# Replacements in an antibody Fv against an HTH LytTR-type domain-containing protein

The target was an HTH LytTR-type domain-containing protein from Lachnospiraceae.

Target (residues unprefixed): MGQVTLTFVEGEAALEPDEILYIETCRHKNIFHTKERTYSIYRKMDEIEALMEGMEFLRCHQSFLVNMRYIRKISSYVMTLTTGQELSVPKARYREVKRRYAEYLERDKR

Starting Fv (heavy chain H: and light chain L:, each numbered sequentially): VH: QVQLVQSGAEVKKPGASVKVSCKASGYTFTDHSIHWVRQAPGQGLEWMGYISLSSGSTKYNEKFRGKATMTSDTSASTAYMELSSLRSDDTAVYYCARERRGRLTFAYWGQGTTVTVSS VL: DIVMTQSPSTLSASVGDRVTITCKASQDVYFEFAWYQQKPGKAPKLLISDVDDLESGVPSRFSGSGSGTEFTLTISSLQPDDFATYFCQQSGGLSYTFGQGTKLEIK

Co-folded model of the target and the binder:
């Protein structure tokens, strides 16, 4: 099963990866932004990134792990989400982030 | 070339059930969810929900919770939707659809399956 | 659910005309918005994703615009193949919802 089952501050939940928009670091916890609601967890972002491996998530910033299905575009060191939100992409990551997103798009051949 | 091929038309009596199939080809079946959309005669489109083929999880439009059951057979690259306790207002064309990668839009559609519920 | 309201419901036009179809969402859907074309007896065909991103193979006379709650499909010079029903769709909410459709007919 490809669901993400974790114990959040809000309780245990099994999240469908396609419903998770992005994950952001806020102080000492990480917040899962989903279509329905948010969930908070005290795990480190590196651990969360490892758990999401193979689920088409992209680490665009030390504080952001983004589901690539919700990326609208990446331009001028900014990642724009389908929700209109803009996330910063550091210079050191920018080339790799663009490469990863381009590869993701190519797999479905338009 | 992505292709979704659905089972043929069905005529059912009220109270019966029907199971519509959607066979996928031209891509890795478990990489994408299959969505179901209905269109009553002369009406617009209604999203019914999806089944995630990577997880097996389903999400239903609340209107169809308890009416529709979405399943899959990954070895056959086929998704199914079963409608239970059929009524005349379940008469519609039922489509399966798949999103295009990187967009939340239905780029690929089955040909539709007409389900008619009468007397 | 986010309600999508199209106008007009029916539009009569001639080959060569410029036509505009409008879709209003009951709340902000940002870029999670698409247009589909449907001909009788056929499945819908995706025309535009992300408000203004033309699907491959769709003629350039089709264009989309808008933001937030109001969106427009424009056909700059109608061709015979364009007479069909058009649906808008949002994917930003918990459920996907479609507009009620706009039937584009030959005048």
């Amino acid at each position: 099963m490809g669901q993400v089952t974790l114990t959040f501050v809000e309780g245990e939940a099994a999240l469908e990866p396609d419903e998770i928009l992005y994950i952001e670091t806020c102080r000492h916890k990480n917040i899962f932004h989903t279509k329905e609601r948010t969930y908070s967890i005290y795990r480190k972002m590196d651990e969360i990134e490892a758990l999401m491996e193979g689920m088409e998530f992209l680490r665009c910033h030390q504080s952001f792990l983004v589901n690539m299905r919700y990326i609208r575009k990446i331009s001028s060191y900014v990642m724009t989400l389908t929700t209109g939100q803009e996330l910063s992409v550091p210079k050191a990551r920018y080339r790799e982030v663009k490469r990863r997103y381009a590869e993701y798009l190519e797999r479905d051949k338009r | 070339q992505v292709q979704l091929v659905q089972s043929g038309a069905e005529v059912k009596k009220p109270g019966a059930s029907v199971k519509v199939s959607c066979k996928a080809s031209g891509y890795t079946f478990t990489d994408h969810s299959i969505h179901w959309v209905r269109q009553a005669p002369g009406q617009g489109l209604e999203w019914m929900g999806y089944i995630s083929l990577s997880s097996g999880s389903t999400k239903y439009n609340e209107k169809f919770r308890g009416k529709a059951t979405m399943t899959s057979d990954t070895s056959a690259s086929t998704a199914y939707m079963e409608l239970s306790s059929l009524r005349s207002d379940d008469t519609a064309v039922y489509y399966c659809a798949r999103e295009r990668r990187g967009r939340l839009t239905f780029a690929y559609w089955g040909q539709g399956t007409t389900v008619t519920v009468s007397s | 659910d986010i309600v999508m309201t199209q106008s007009p419901s029916t539009l009569s036009a001639s080959v060569g005309d410029r036509v505009t179809i409008t879709c209003k969402a009951s709340q902000d859907v940002y870029f999670e918005f698409a247009w589909y074309q449907q001909k009788p007896g056929k499945a819908p065909k995706l025309l535009i994703s992300d408000v203004d991103d033309l699907e491959s193979g769709v003629p350039s006379r089709f264009s989309g615009s808008g933001s937030g709650t109001e969106f427009t499909l424009t056909i700059s010079s109608l061709q015979p193949d364009d007479f069909a029903t058009y649906f808008c769709q949002q994917s930003g909410g918990l459920s996907y919802t479609f507009g009620q459709g706009t039937k584009l007919e030959i005048k």

All structures and binding effects described here were computed, and none were measured.

## H:E99P, L:Y30G and L:L94T

Combining H:E99P, L:Y30G and L:L94T gave weaker predicted binding than the starting Fv, which remained the template for further replacements. Proline removed the salt bridge from H:Glu99 to target Arg69, glycine gave up the packing of L:Tyr30 against Thr83, and L:Thr94 rested against Glu36 alone, whereas leucine had also reached Lys35. A new salt bridge from H:Lys59 to Glu36 apparently did not compensate.

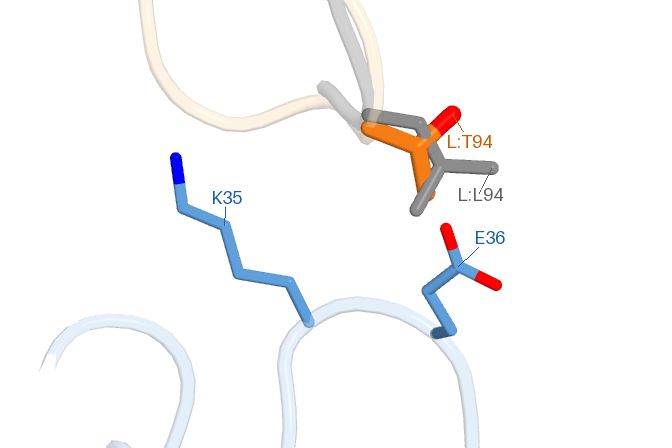
L:L94T beside target Lys35 and Glu36, with the old side chain gray, the new one orange and target residues blue. Only one of the repeated predictions is pictured each time, with dashes for its possible hydrogen bonds; the text follows the consensus of the predictions, so the two can differ.

## L:D52Y

The L:D52Y mutant was predicted to bind much more weakly. In CDR-L2, L:Asp52 had formed a salt bridge with Arg72, and with tyrosine no reliable complex emerged. Losing the negative charge opposite this arginine was a likely cause.

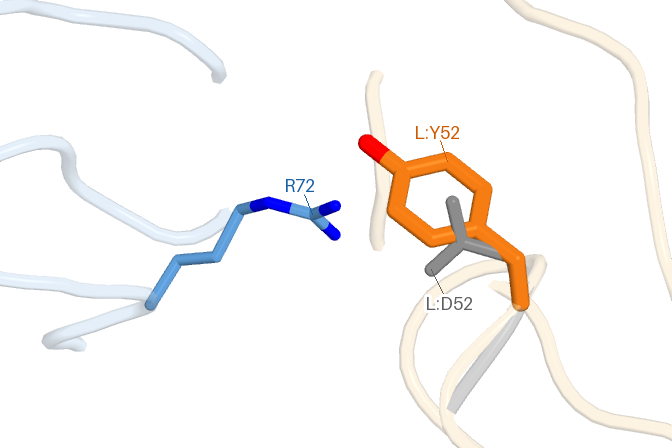
L:D52Y overlaid on the template's pose, beside target Arg72.

## H:S54T

With H:S54T, predicted binding was far weaker. H:Ser54 in CDR-H2 had only grazed Met1 and Gly2, yet adding a methyl group left the binding mode uncertain. Such light contacts did not explain so large a loss.

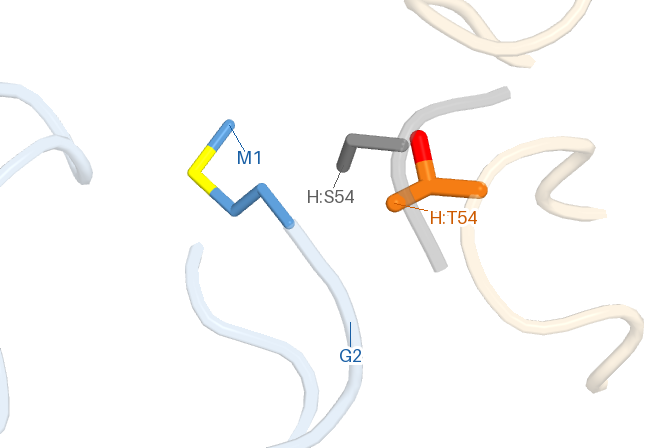
H:S54T with target Met1 and Gly2.

## H:Y50L, H:R101D and L:D50E

The mutant carrying H:Y50L, H:R101D and L:D50E was expected to be a much weaker binder, and it could not be placed reliably. H:Tyr50 had hydrogen-bonded to Glu19, which a leucine side chain cannot do. H:Arg101 had lain against Tyr104 and Arg107, while L:Asp50 had only brushed Arg72. Aspartate at H:101 removed a positive charge near Arg107 but may have been too short to preserve the packing.

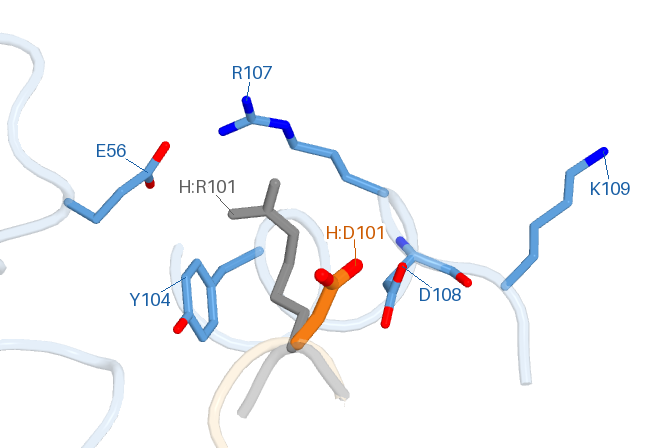
H:R101D overlaid on the template's pose, near target Glu56, Tyr104, Arg107 and Asp108.

## L:F31T

L:F31T made predicted binding much weaker. L:Phe31 in CDR-L1 had nestled against Arg72, Thr82 and Gly84 and shared a backbone hydrogen bond with Thr82. The mutant had no dependable pose, probably because threonine was too small to cover this patch.

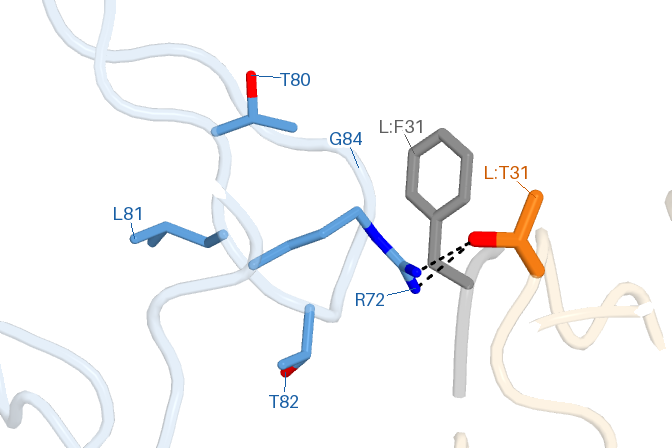
L:F31T near target Arg72, Thr82 and Gly84.

## H:R100E, L:L94Q and L:Y96Q

Predicted binding was far weaker after H:R100E, L:L94Q and L:Y96Q, and the complex was poorly defined. L:Leu94 had leaned on Lys35 and Glu36, whereas H:Arg100 had only skimmed Asp108, and L:Tyr96 had skimmed Lys35 and Arg69. Lost hydrophobic packing or a new negative charge near Asp108 could have contributed.

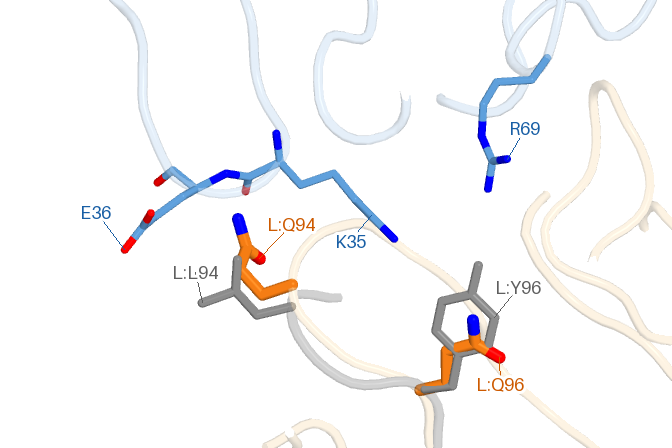
L:L94Q and L:Y96Q overlaid on the template's pose, with target Lys35, Glu36 and Arg69.

## H:G102N, L:G92D and L:L94W

Together, H:G102N, L:G92D and L:L94W gave an Fv predicted to bind much more weakly, with no trustworthy orientation. The backbone of H:Gly102 had hydrogen-bonded to Tyr104, and L:Gly92 had sat at the edge of Lys35, which L:Leu94 also contacted. All three replacements added bulk, so crowding or altered loop shapes were plausible causes.

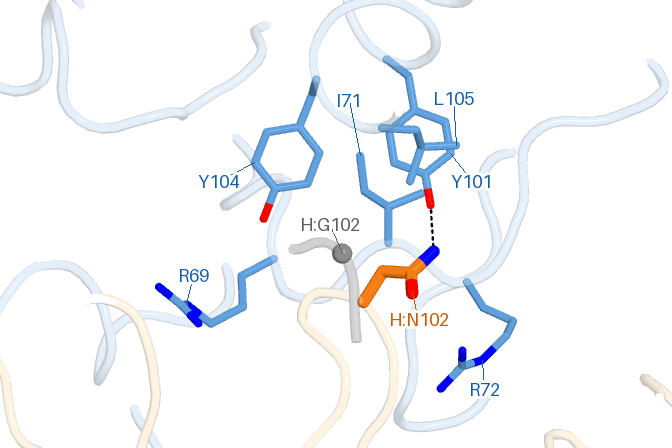
H:G102N near target Arg69, Tyr101, Tyr104 and Leu105.

## L:F31L

The L:F31L mutant was expected to be a far weaker binder. Leucine kept the position hydrophobic, but the Fv could no longer be positioned with confidence. Taken with the threonine result, this suggested that the surface formed by Arg72, Thr82 and Gly84 favored a broad, flat ring.

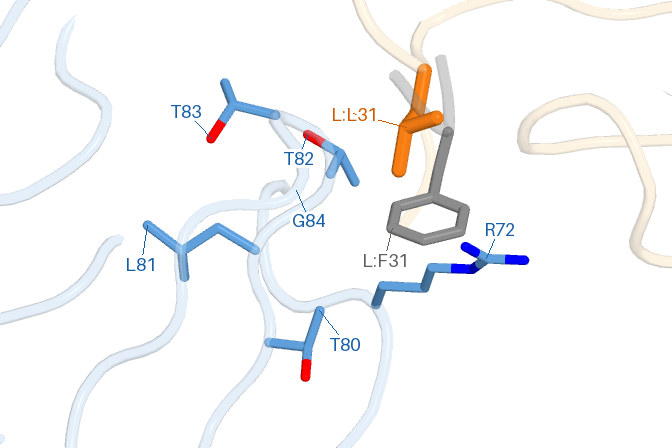
L:F31L near target Arg72, Thr82, Thr83 and Gly84.

## H:S54V

H:S54V led to much weaker predicted binding and an unreliable model of the complex. The serine's faint contacts again offered no explanation. Valine and threonine both branch at the beta carbon, so the loop may have been intolerant of that shape, with or without a hydroxyl.

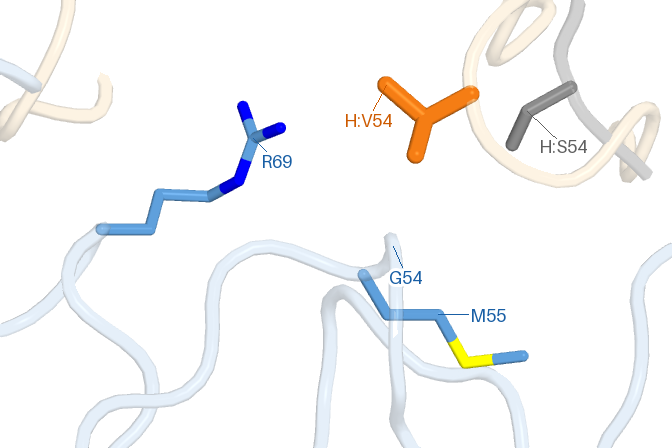
H:S54V with target Gly54, Met55 and Arg69.

## L:Y30E, L:E32D and L:L94F

With L:Y30E, L:E32D and L:L94F, the Fv was predicted to bind far more weakly, and its placement was uncertain. L:Tyr30 had covered Thr83, and L:Glu32 had both touched and hydrogen-bonded to Thr82. The shorter aspartate may have fallen out of reach, or phenylalanine may have fitted poorly against Lys35 and Glu36.

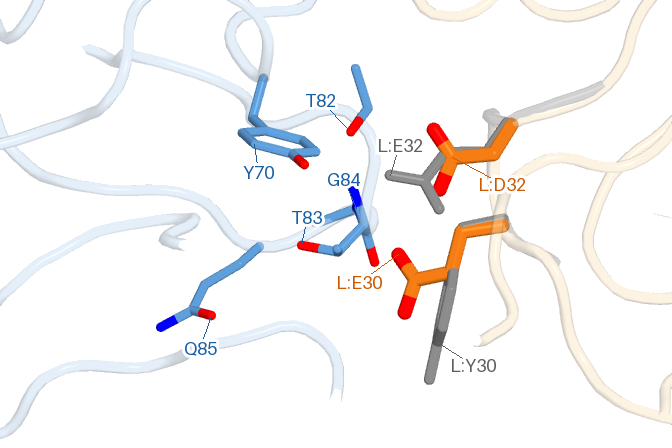
L:E32D and L:Y30E overlaid on the template's pose, near target Tyr70, Thr82 and Thr83.

## H:L104Q, L:E55Q and L:L94F

H:L104Q, L:E55Q and L:L94F together made predicted binding much weaker, leaving no convincing complex. H:Leu104 had packed against Arg69 and Tyr70, a surface that polar glutamine probably suited less well, while L:Glu55 had made no lasting contact. The shared replacement L:L94F could also have harmed both this mutant and the preceding one.

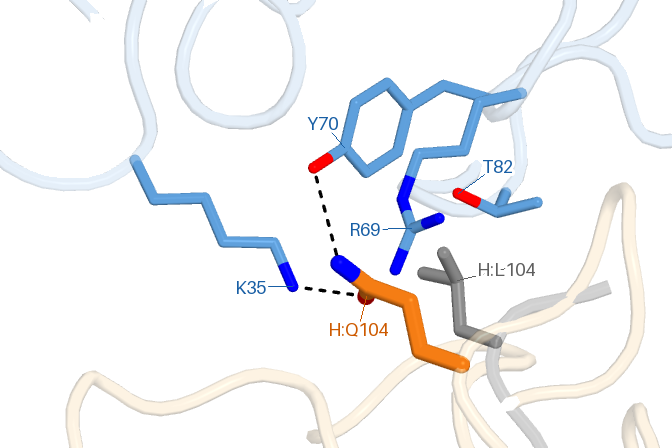
H:L104Q with target Lys35, Arg69, Tyr70 and Thr82.

## H:H32Y

The H:H32Y mutant was predicted to bind more tightly and replaced the starting Fv as the template. In CDR-H1, histidine had lightly touched Asp108, and tyrosine made similarly faint contact with Arg107 and Asp108. However, H:Tyr108 gained a hydrogen bond to target Asp108, suggesting that the larger ring helped indirectly by adjusting CDR-H3.

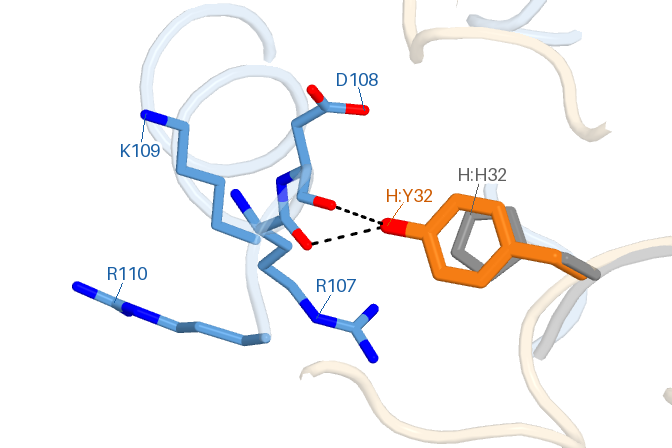
H:H32Y with target Arg107, Asp108, Lys109 and Arg110.

## H:E99Q, L:Y30G and L:L94V

Adding H:E99Q, L:Y30G and L:L94V gave weaker predicted binding than the new template, so none was kept. The salt bridge from H:99 to Arg69 became a hydrogen bond, L:Gly30 only grazed Thr82 and Thr83, and L:Val94 reached Glu36 but not Lys35, as threonine had. Although the light chain gained contacts with Thr83 and Arg72, the hydrogen bonds from H:Ser33 to Asp18 and H:Tyr108 to Asp108 disappeared.

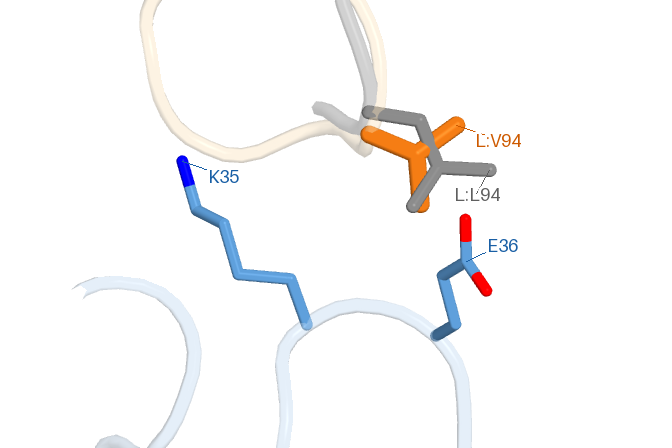
L:L94V with target Lys35 and Glu36.

## H:D31S, H:S52N and H:T105G

Predicted binding was stronger with H:D31S, H:S52N and H:T105G, and all three entered the template. H:Ser31 gave up aspartate's salt bridge with Arg107 and merely brushed Arg110. H:Asn52 preserved the hydrogen bond to Glu16, and neither residue at H:105 contacted the target steadily. Elsewhere, Lys35 gained a salt bridge with L:Glu32 and lost its hydrogen bond to the L:Gly93 backbone, while L:Asp50 gained a backbone hydrogen bond to Arg72. The benefit may have come from this rearrangement, but could not be assigned to one replacement.

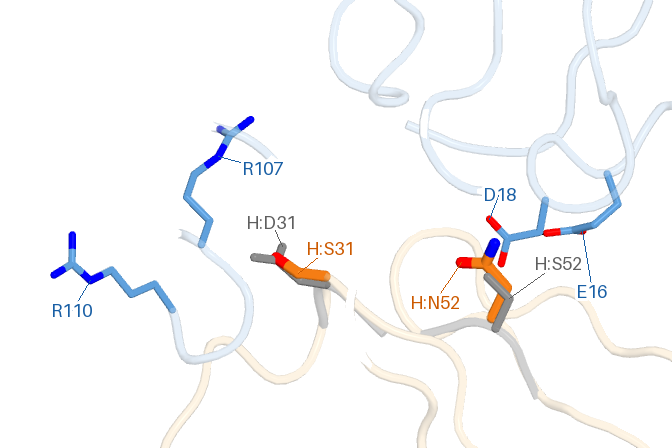
H:S52N and H:D31S with target Glu16, Asp18, Arg107 and Arg110.

## H:E99Q

On its own, H:E99Q left predicted binding about the same, and the template was retained. Glutamine hydrogen-bonded to Arg69 in place of the salt bridge, and H:Lys59 and H:Leu104 lost some packing. A neutral polar partner therefore seemed sufficient for Arg69.

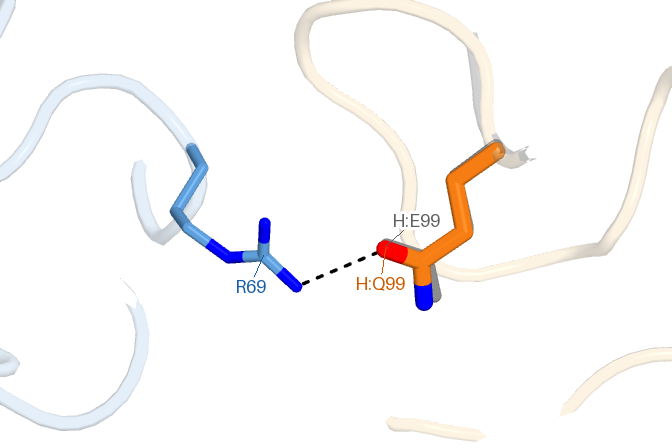
H:E99Q with target Arg69.

## H:L53T, H:E99Q and L:Y30G

The mutant combining H:L53T, H:E99Q and L:Y30G was expected to be a stronger binder and became the template. Neither residue at H:53 held a steady contact, H:Gln99 again traded the Arg69 salt bridge for a hydrogen bond, and L:Gly30 relinquished the packing against Thr83. Meanwhile, H:Ser54 settled against Met1, H:Arg103 hydrogen-bonded to Tyr101, and the H:Gly102 backbone regained its bond to Tyr104. H:Tyr32 lost a bond to the Arg107 backbone, and H:Leu104 and L:Tyr96 lost contacts with Arg69.

Threonine may have helped by repositioning CDR-H2, although it was never tested alone. Because H:E99Q and L:Y30G were tolerated here, L:L94V became the likelier cause of their earlier loss, albeit on a different template.

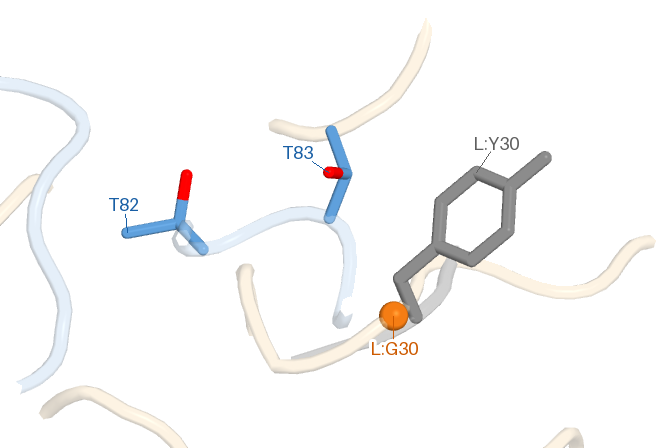
L:Y30G with target Thr82 and Thr83.

## H:S54N, H:R101W and H:L104W

With H:S54N, H:R101W and H:L104W, the Fv was predicted to bind much more weakly and was not carried forward. H:Asn54 kept serine's contacts with Met1. H:Trp101 lay against Glu56 and Tyr104 but lacked arginine's salt bridge to Glu56 and its packing against Arg107 and Asp108. H:Trp104 retained Tyr70 and exchanged Thr82 for Arg69. The Fv shifted, possibly to accommodate the bulky rings, and lost the links from H:Ser33 to Asp18, H:Arg98 to Asp108 and H:Gly102 to Tyr104.

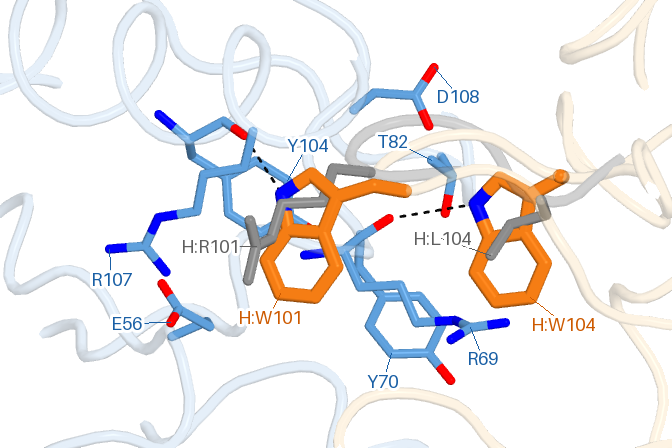
H:R101W and H:L104W near target Glu56, Arg69, Tyr70, Thr82, Tyr104, Arg107 and Asp108.

## The resulting Fv and the target's preferences

The best design carried H:D31S, H:H32Y, H:S52N, H:L53T, H:E99Q, H:T105G and L:Y30G. It was predicted to bind far more tightly than the starting Fv, with a confidently modelled interface.

Final Fv: VH: QVQLVQSGAEVKKPGASVKVSCKASGYTFTSYSIHWVRQAPGQGLEWMGYINTSSGSTKYNEKFRGKATMTSDTSASTAYMELSSLRSDDTAVYYCARQRRGRLGFAYWGQGTTVTVSS VL: DIVMTQSPSTLSASVGDRVTITCKASQDVGFEFAWYQQKPGKAPKLLISDVDDLESGVPSRFSGSGSGTEFTLTISSLQPDDFATYFCQQSGGLSYTFGQGTKLEIK

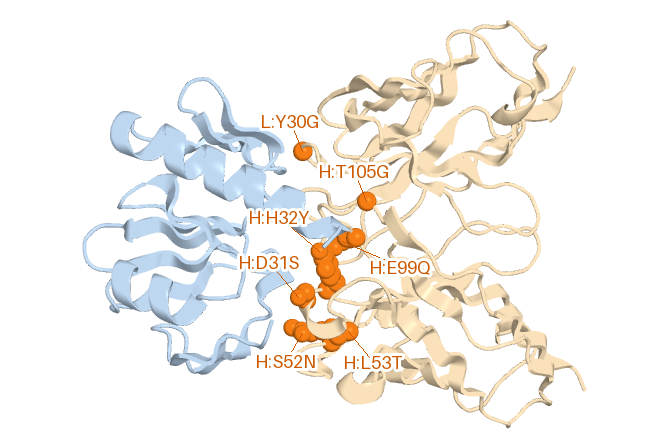
The final complex, with the target pale blue, the binder pale orange and side chains differing from the start as orange spheres.

In the light chain, the predictions most clearly favored an aromatic ring at L:31, against Arg72, Thr82 and Gly84, and an acidic residue at L:52, opposite Arg72. Combined replacements gave less direct support for leucine at L:94, spanning Lys35 and Glu36, and glutamate at L:32, reaching Lys35 and Thr82.

In CDR-H3, the favored arrangement had a long, basic side chain at H:101 between Glu56 and the helix bearing Tyr104, glycine at H:102, and leucine at H:104 against Tyr70. H:Arg98 and H:Tyr108 held Asp108, and either glutamate or glutamine at H:99 served Arg69. Polar residues at H:33, H:50, H:52, H:57 and H:59 met the acidic patch of Glu16, Asp18 and Glu19. Tyrosine was preferred to histidine at H:32 despite little direct contact, whereas H:Asp31 and L:Tyr30 appeared dispensable.

The predictions argued against beta-branched residues at H:54 and against losing the ring at L:31 or the charge at L:52. More tentatively, they disfavored replacing L:Leu94, putting proline at H:99, or placing tryptophans at both H:101 and H:104.